How can a helix grip a surface on which oily side chains, charged groups and exposed backbone lie close together? Covering nonpolar atoms is favorable, but every polar group that loses its water needs a new partner. That was the problem posed by the target, large ribosomal subunit protein uL23 from Synechococcus sp., to a helical minibinder of 82 residues. All complexes here were modeled, and the binding outcomes drawn from them are predictions, not measurements.

The target sequence: MTERFTGRLADVIRRPLITEKATRALELNQYTFEVDHRAAKPDIKAAVEQLFDVKVTGISTMNPPRRSRRVGRFAGKRAQVKKAVVRLAEGSSIQLFPES

The starting binder: PSMIDILIEILKKGIKRFKGRPRRLFKKQLKMLEEMRRLKRRLGPSMSSKQRLRERILIEMTIQIIAQLLKREAEEEARRHQ

A model of the two together, with the target as the first chain:
Amino acid sequence: MTERFTGRLADVIRRPLITEKATRALELNQYTFEVDHRAAKPDIKAAVEQLFDVKVTGISTMNPPRRSRRVGRFAGKRAQVKKAVVRLAEGSSIQLFPES
Amino acid sequence: PSMIDILIEILKKGIKRFKGRPRRLFKKQLKMLEEMRRLKRRLGPSMSSKQRLRERILIEMTIQIIAQLLKREAEEEARRHQ
């Protein structure tokens, strides 16, 4: 799956993120997660599909470039967050939820 | 009581208190938590690492949803009383 990434699913998908925008995304079958900054879209897709037994149809990632946004992280890259918005197939839902 | 039990009671109160989108989201989260609680009660120590991760993510998602929607309701109520 990922040659460089050999950790568990928890190492890829760290925590859900629920902002006001993310709650609106939930109605569109889009789930927002904080993910390992090293995880690429294929890694994130595989992790979500494995963890929840669903089909992922799209992934958008948002992460700061490591060095291009020095103002927000100062010169040091203390915490690097990567956000992924994962879109599930229509009619597909997280396995724990029989609806849709 | 477990964290799941506590969150289920909070969601039930929210469903009685709120209407519209917040209520729909609480109902969705309640259904998810009740299913997870049933699974946890059935399997107990036999839960796989995958199922335990699902539980952790679901619990955290529920906590964040509750916090976000209560914040929104408080802001809406403040506007009504201006």
């Amino acid at each position: 799956m990922t040659e460089r990434f050999t950790g568990r699913l928890a190492d890829v998908i760290r925590r859900p993120l629920i902002t006001e925008k993310a709650t609106r995304a939930l109605e569109l079958n889009q789930y927002t997660f904080e993910v390992d900054h090293r995880a690429a879209k294929p890694d994130i897709k595989a992790a979500v599909e494995q963890l929840f037994d669903v089909k992922v149809t799209g992934i958008s990632t948002m992460n700061p470039p490591r060095r291009s946004r020095r103002v927000g992280r100062f010169a040091g890259k203390r915490a690097q967050v990567k956000k992924a918005v994962v879109r599930l197939a229509e009619g597909s839902s997280i396995q724990l939820f029989p609806e849709s | 009581p477990s964290m799941i039990d506590i969150l289920i009671e909070i969601l039930k109160k929210g469903i009685k208190r709120f209407k519209g989108r917040p209520r729909r989201l609480f109902k969705k989260q309640l259904k998810m938590l009740e299913e997870m609680r049933r699974l946890k009660r059935r399997l107990g120590p036999s839960m796989s690492s995958k199922q335990r991760l699902r539980e952790r993510i679901l619990i955290e998602m529920t906590i964040q949803i509750i916090a976000q929607l209560l914040k929104r309701e408080a802001e809406e109520e403040a506007r009504r009383h201006q």

Each step made one or more swaps in the baseline, the best binder up to that point.

In step 1, the binder with R54S was predicted to be a far weaker hit than the baseline. On binder helix 3, R54 had hydrogen-bonded to the backbone of target L51, packed against L51 and L96, and formed a salt bridge with D53. Serine, short and neutral, probably could not replace these links, and the variant had no reliable placement.

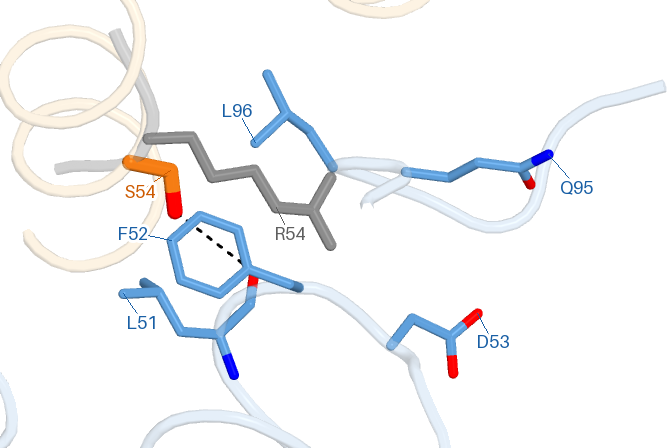
R54S near target L51, D53 and L96, with the old side chain gray, the new one orange and target residues blue. These views use one predicted model apiece and draw its polar contacts as dashes; the text goes by what most predictions agree on, which may be fewer bonds.

Carrying M61L in step 2, the binder was expected to attach less firmly. M61 had rested on target P16 and I18, whereas the leucine variant's position was uncertain. Both side chains are nonpolar, so the flexible, unbranched shape of methionine may have mattered.

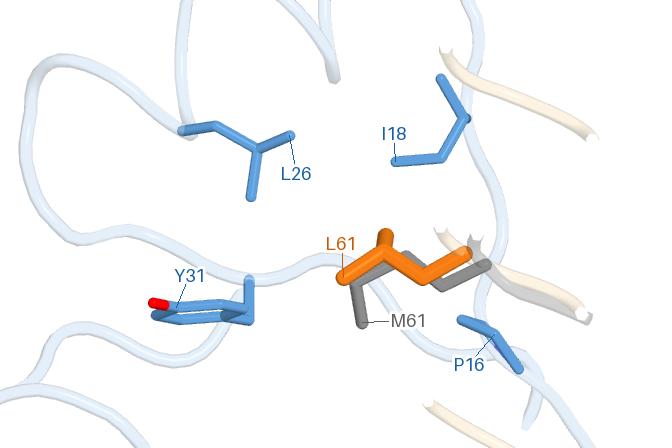
M61L beside target P16, I18, L26 and Y31.

In step 3, the Q64Y variant performed far worse than the baseline in the predictions. Q64 had packed against target I18 and hydrogen-bonded to the backbone of P16 and I18. A glutamine amide can donate and accept hydrogen bonds at a spacing that tyrosine cannot copy, which may explain why no convincing complex emerged.

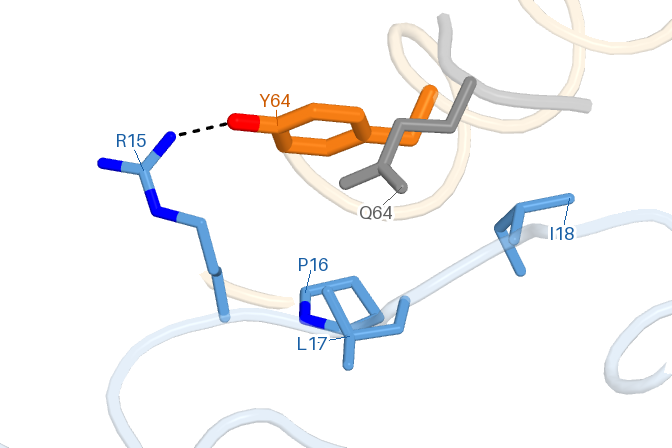
Q64Y along target R15, P16, L17 and I18.

Following K31F and I65W in step 4, the modeled complex was far less stable. Binder K31 had no lasting target contact, while I65 had lain against target I18 and L26. The variant could not be placed with confidence. Crowding by tryptophan was plausible, but the paired swaps left the cause unresolved.

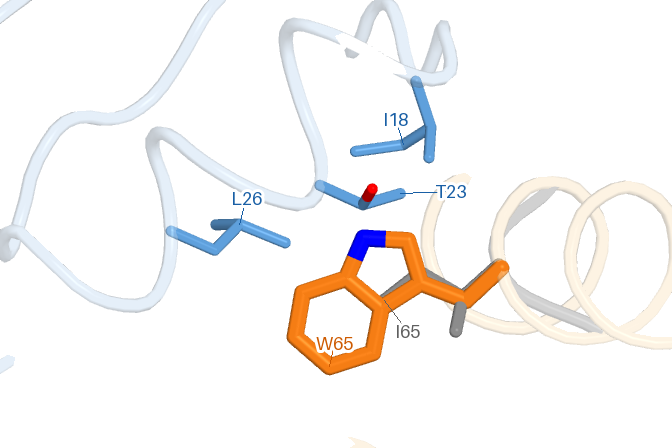
I65W laid onto the earlier design's pose, near target I18, T23 and L26.

I57F, applied in step 5, yielded a binder predicted to be about equivalent to the baseline. Isoleucine had touched target P16 and F52; phenylalanine kept both and also reached I13, R14, R15, F33 and L51. The site evidently had room for a ring, but wider contact brought no clear benefit, and I57 stayed.

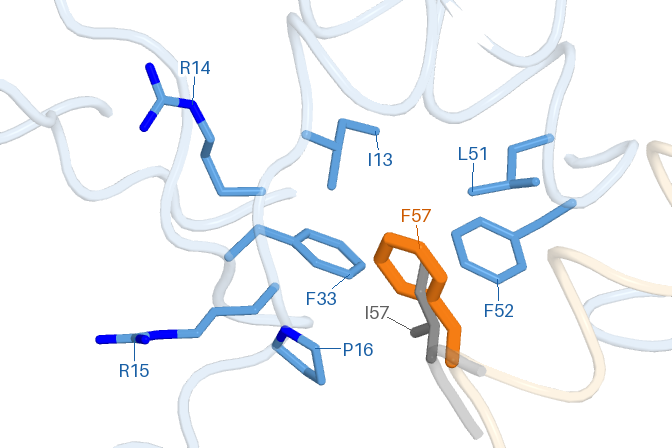
I57F among target residues including P16, F33, L51 and F52.

With E60L in step 6, the binder appeared in the model to bind far less tightly. E60 had packed against target R15 and P16 and formed a salt bridge with R15. The leucine variant found no dependable arrangement, suggesting that nonpolar bulk could not substitute for the charge pair.

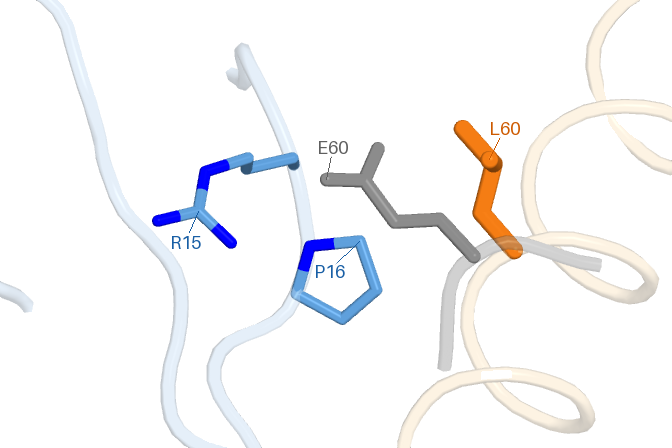
E60L next to target R15 and P16.

In step 7, the binder with K50I and E60R was a far weaker predicted hit, with no trustworthy pose. K50 had hydrogen-bonded to the backbone of target Q50, touched L51 and paired with D53. Isoleucine removed that charge, while arginine at binder position 60 would have faced the likewise positive target R15. Either swap could have hurt.

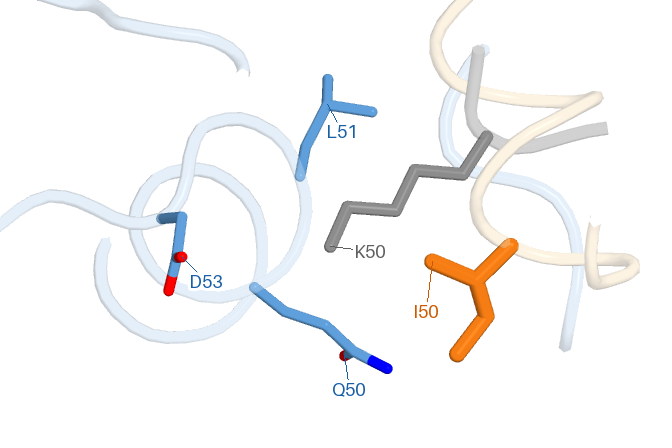
K50I near target Q50, L51 and D53.

Carrying R24K and R56K in step 8, the binder was expected to attach with about equal firmness, and neither swap was kept. Binder R24 had only grazed target E27, and binder R56 target A10 and R14; neither lysine held a steady contact. Among the shifts elsewhere, target E27 traded its salt bridge with binder R21 for one with binder R72. Such marginal positions seemed to tolerate swaps that preserved charge.

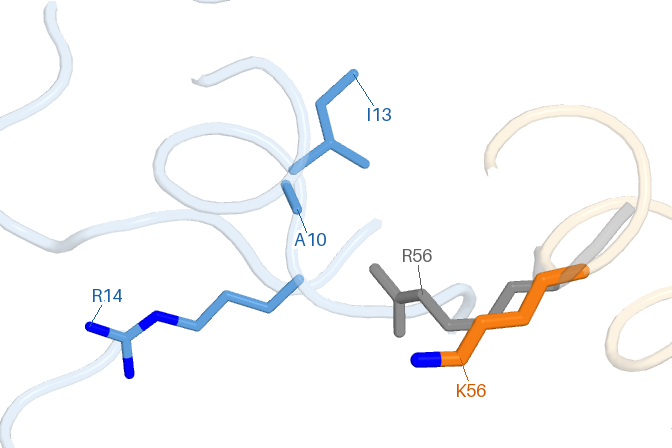
R56K beside target A10, I13 and R14.

In step 9, the I65L variant performed better in the predictions and became the baseline. Leucine kept the contact with target I18 but lost L26. Elsewhere, binder L25 met target E27, binder K50 met target L9, and binder R72 no longer sat near the like-charged target R24. Moving the side-chain branch away from the backbone suits a helix and may have let the binder settle better.

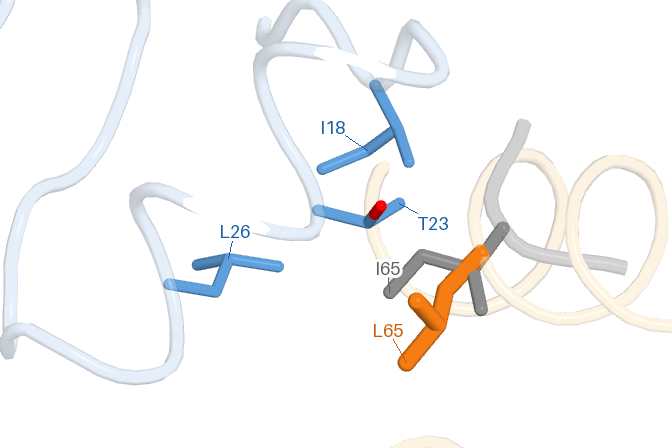
I65L against target I18, T23 and L26.

Following R21W in step 10, the modeled complex was about equally stable, so R21 remained. Arginine had packed against target E27 and formed a salt bridge with it, whereas tryptophan spread over T23, R24 and E27. Added packing perhaps offset the lost charge pair.

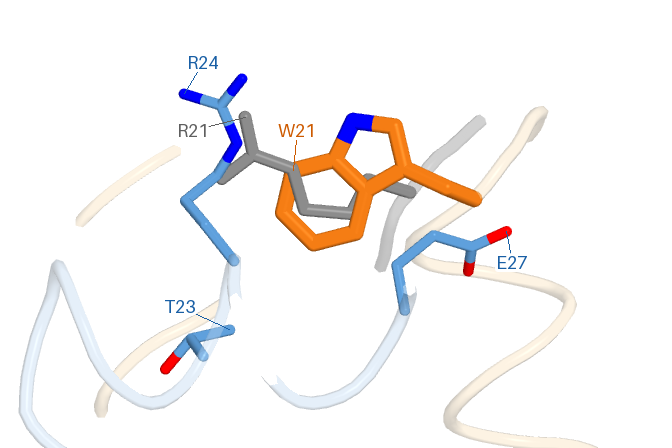
R21W beside target T23, R24 and E27.

E35S and Q68V, applied in step 11, yielded a tighter predicted binder, and both were carried forward. Binder position 35 shifted its contact from target L96 to E99. Valine at 68 kept glutamine's contacts with target T19 and E20 and added I18, while binder R54 and L58 gained packing against target F97. Removing an acid near target E99 could have helped, as could covering I18, but neither swap was tested alone.

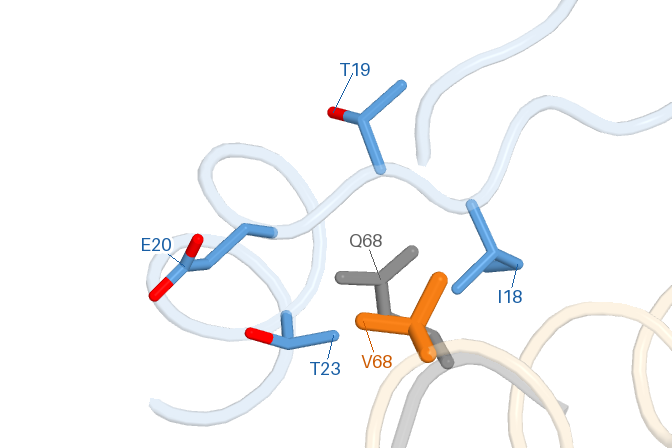
Q68V near target I18, T19, E20 and T23.

With L65H in step 12, the binder was computed to bind far less tightly. L65 had leaned on target I18, and with histidine no well-defined complex was obtained. A polar ring was probably a poor partner for that hydrocarbon side chain.

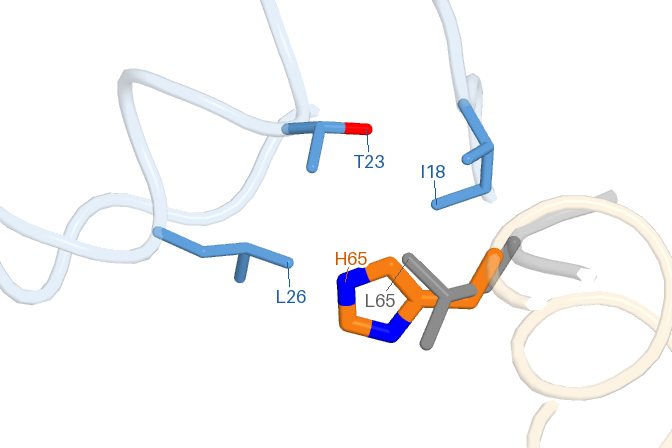
L65H facing target I18, T23 and L26.

In step 13, the binder with K50R and E55D was predicted to be a comparable hit, and the baseline stood. Arginine retained lysine's hydrogen bond to the backbone of target Q50 and touched L9, but gave up L51 and the salt bridge to D53. Neither acid at binder position 55 engaged the target steadily. Binder R54 also lost its bridge to target D53 and its hydrogen bond to L51. Despite some gains elsewhere, the contacts did not readily explain why these losses cost so little.

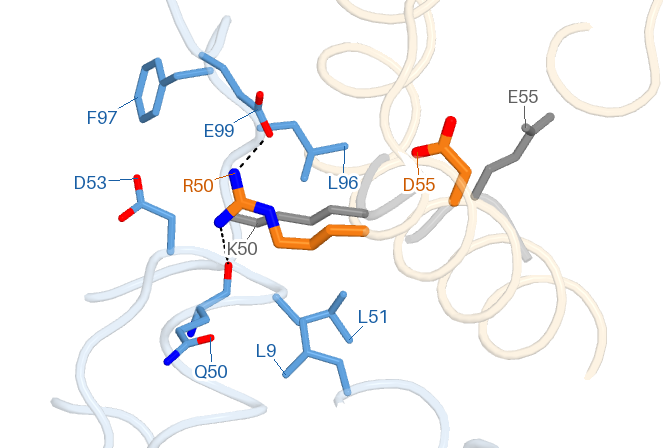
K50R and E55D with target residues including L9, Q50, L51 and D53.

Carrying R42K in step 14, the binder was expected to attach about as firmly as before, and the swap was set aside. Arginine had merely brushed target S100, and lysine made no persistent contact, so there was apparently little to lose.

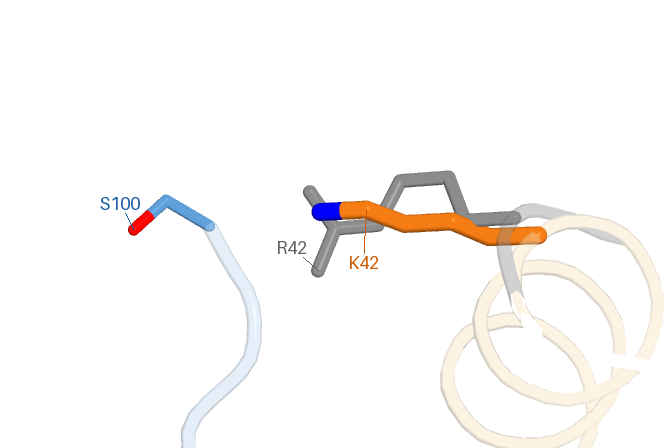
R42K near target S100.

In step 15, the Q29F variant was predicted to perform better than the baseline and replaced it. Glutamine, on binder helix 2, had no regular partner on the target, but phenylalanine packed against target L26. Binder R21 also reached target T23 and binder S35 hydrogen-bonded to the backbone of target E99, although binder M61 lost target I18. Covering a leucine with a nonpolar ring was a likely source of the gain.

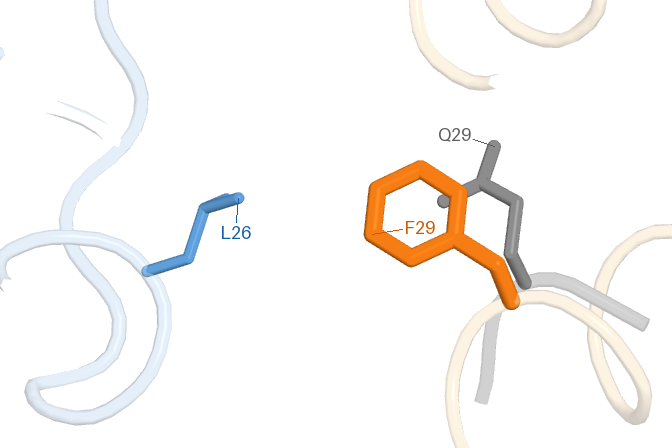
Q29F beside target L26.

Following R42N and Q64Y in step 16, the modeled complex was far less stable. Asparagine lost arginine's faint touch on target S100. Tyrosine still packed against target I18 and hydrogen-bonded to R15, but glutamine's bonds to the backbone of P16 and I18 were gone. Since Q64Y alone had been very costly in step 3, it was the likelier cause.

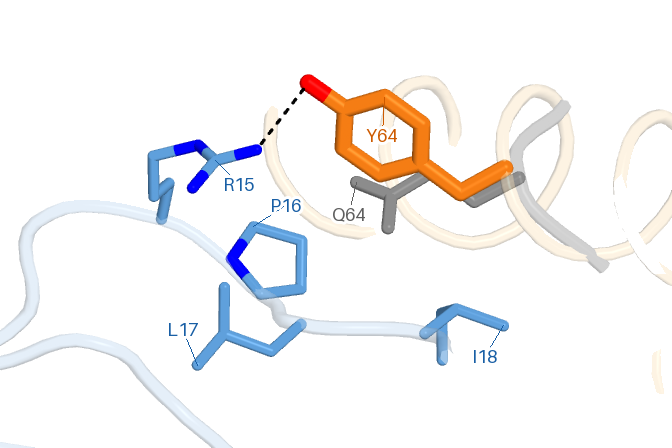
Q64Y beside target R15, P16, L17 and I18.

L39T and Q64V, applied in step 17, yielded a far looser binder in the predictions. L39 had only skimmed target P98 and S100, and threonine gained a hydrogen bond to the P98 backbone. Valine preserved the packing against target I18, but its side chain could not make glutamine's backbone bonds. That loss, shared with the tyrosine variants, probably mattered, though its effect was not isolated here.

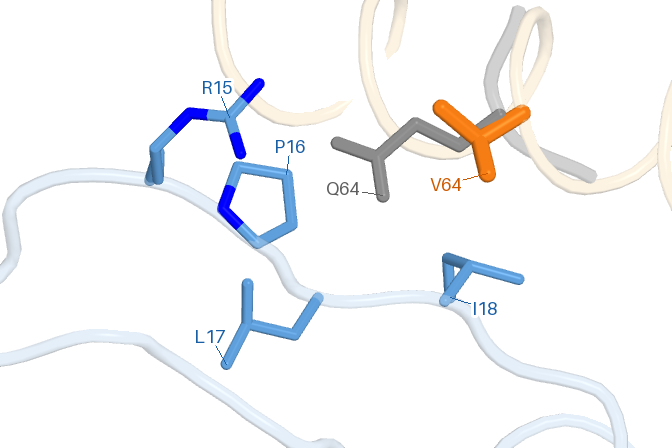
Q64V along target R15, P16, L17 and I18.

The best design overall came from step 15. It carried Q29F, E35S, I65L and Q68V and was predicted to bind far better than the start, with a confidently modeled interface.

Its sequence: PSMIDILIEILKKGIKRFKGRPRRLFKKFLKMLESMRRLKRRLGPSMSSKQRLRERILIEMTIQLIAVLLKREAEEEARRHQ

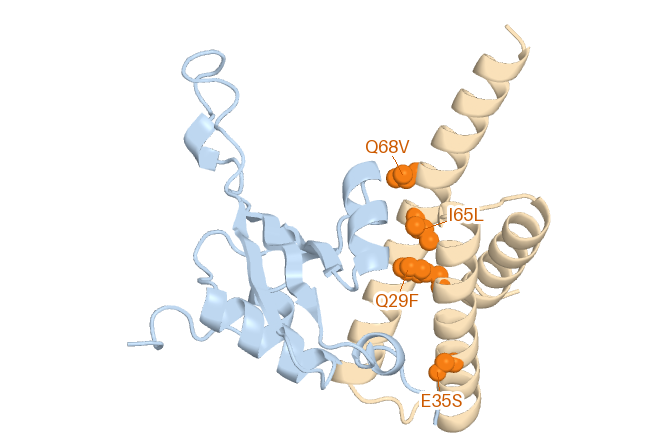
The whole final complex, with the target pale blue, the binder pale orange and the side chains that differ from the start as orange spheres.

The predictions favored a binder whose helix 3 set precise polar partners within a nonpolar stripe. The polar partners were glutamine at 64 for the backbone of target P16 and I18, glutamate at 60 for target R15, and arginine at 54 beside target L51 and D53. Along the stripe, binder position 57 accepted isoleucine or phenylalanine, 61 preferred methionine to leucine, and 65 did best with leucine against target I18. Valine at binder position 68 was favored together with serine at 35, and on helix 2, phenylalanine at 29 was favored against target L26. Swaps between lysine and arginine at the fringe offered little. The changes to avoid were cutting binder R54 down to serine, removing the acid at 60, placing a polar or possibly a bulky ring at 65, and giving up the amide at 64, even for a side chain that still packed there.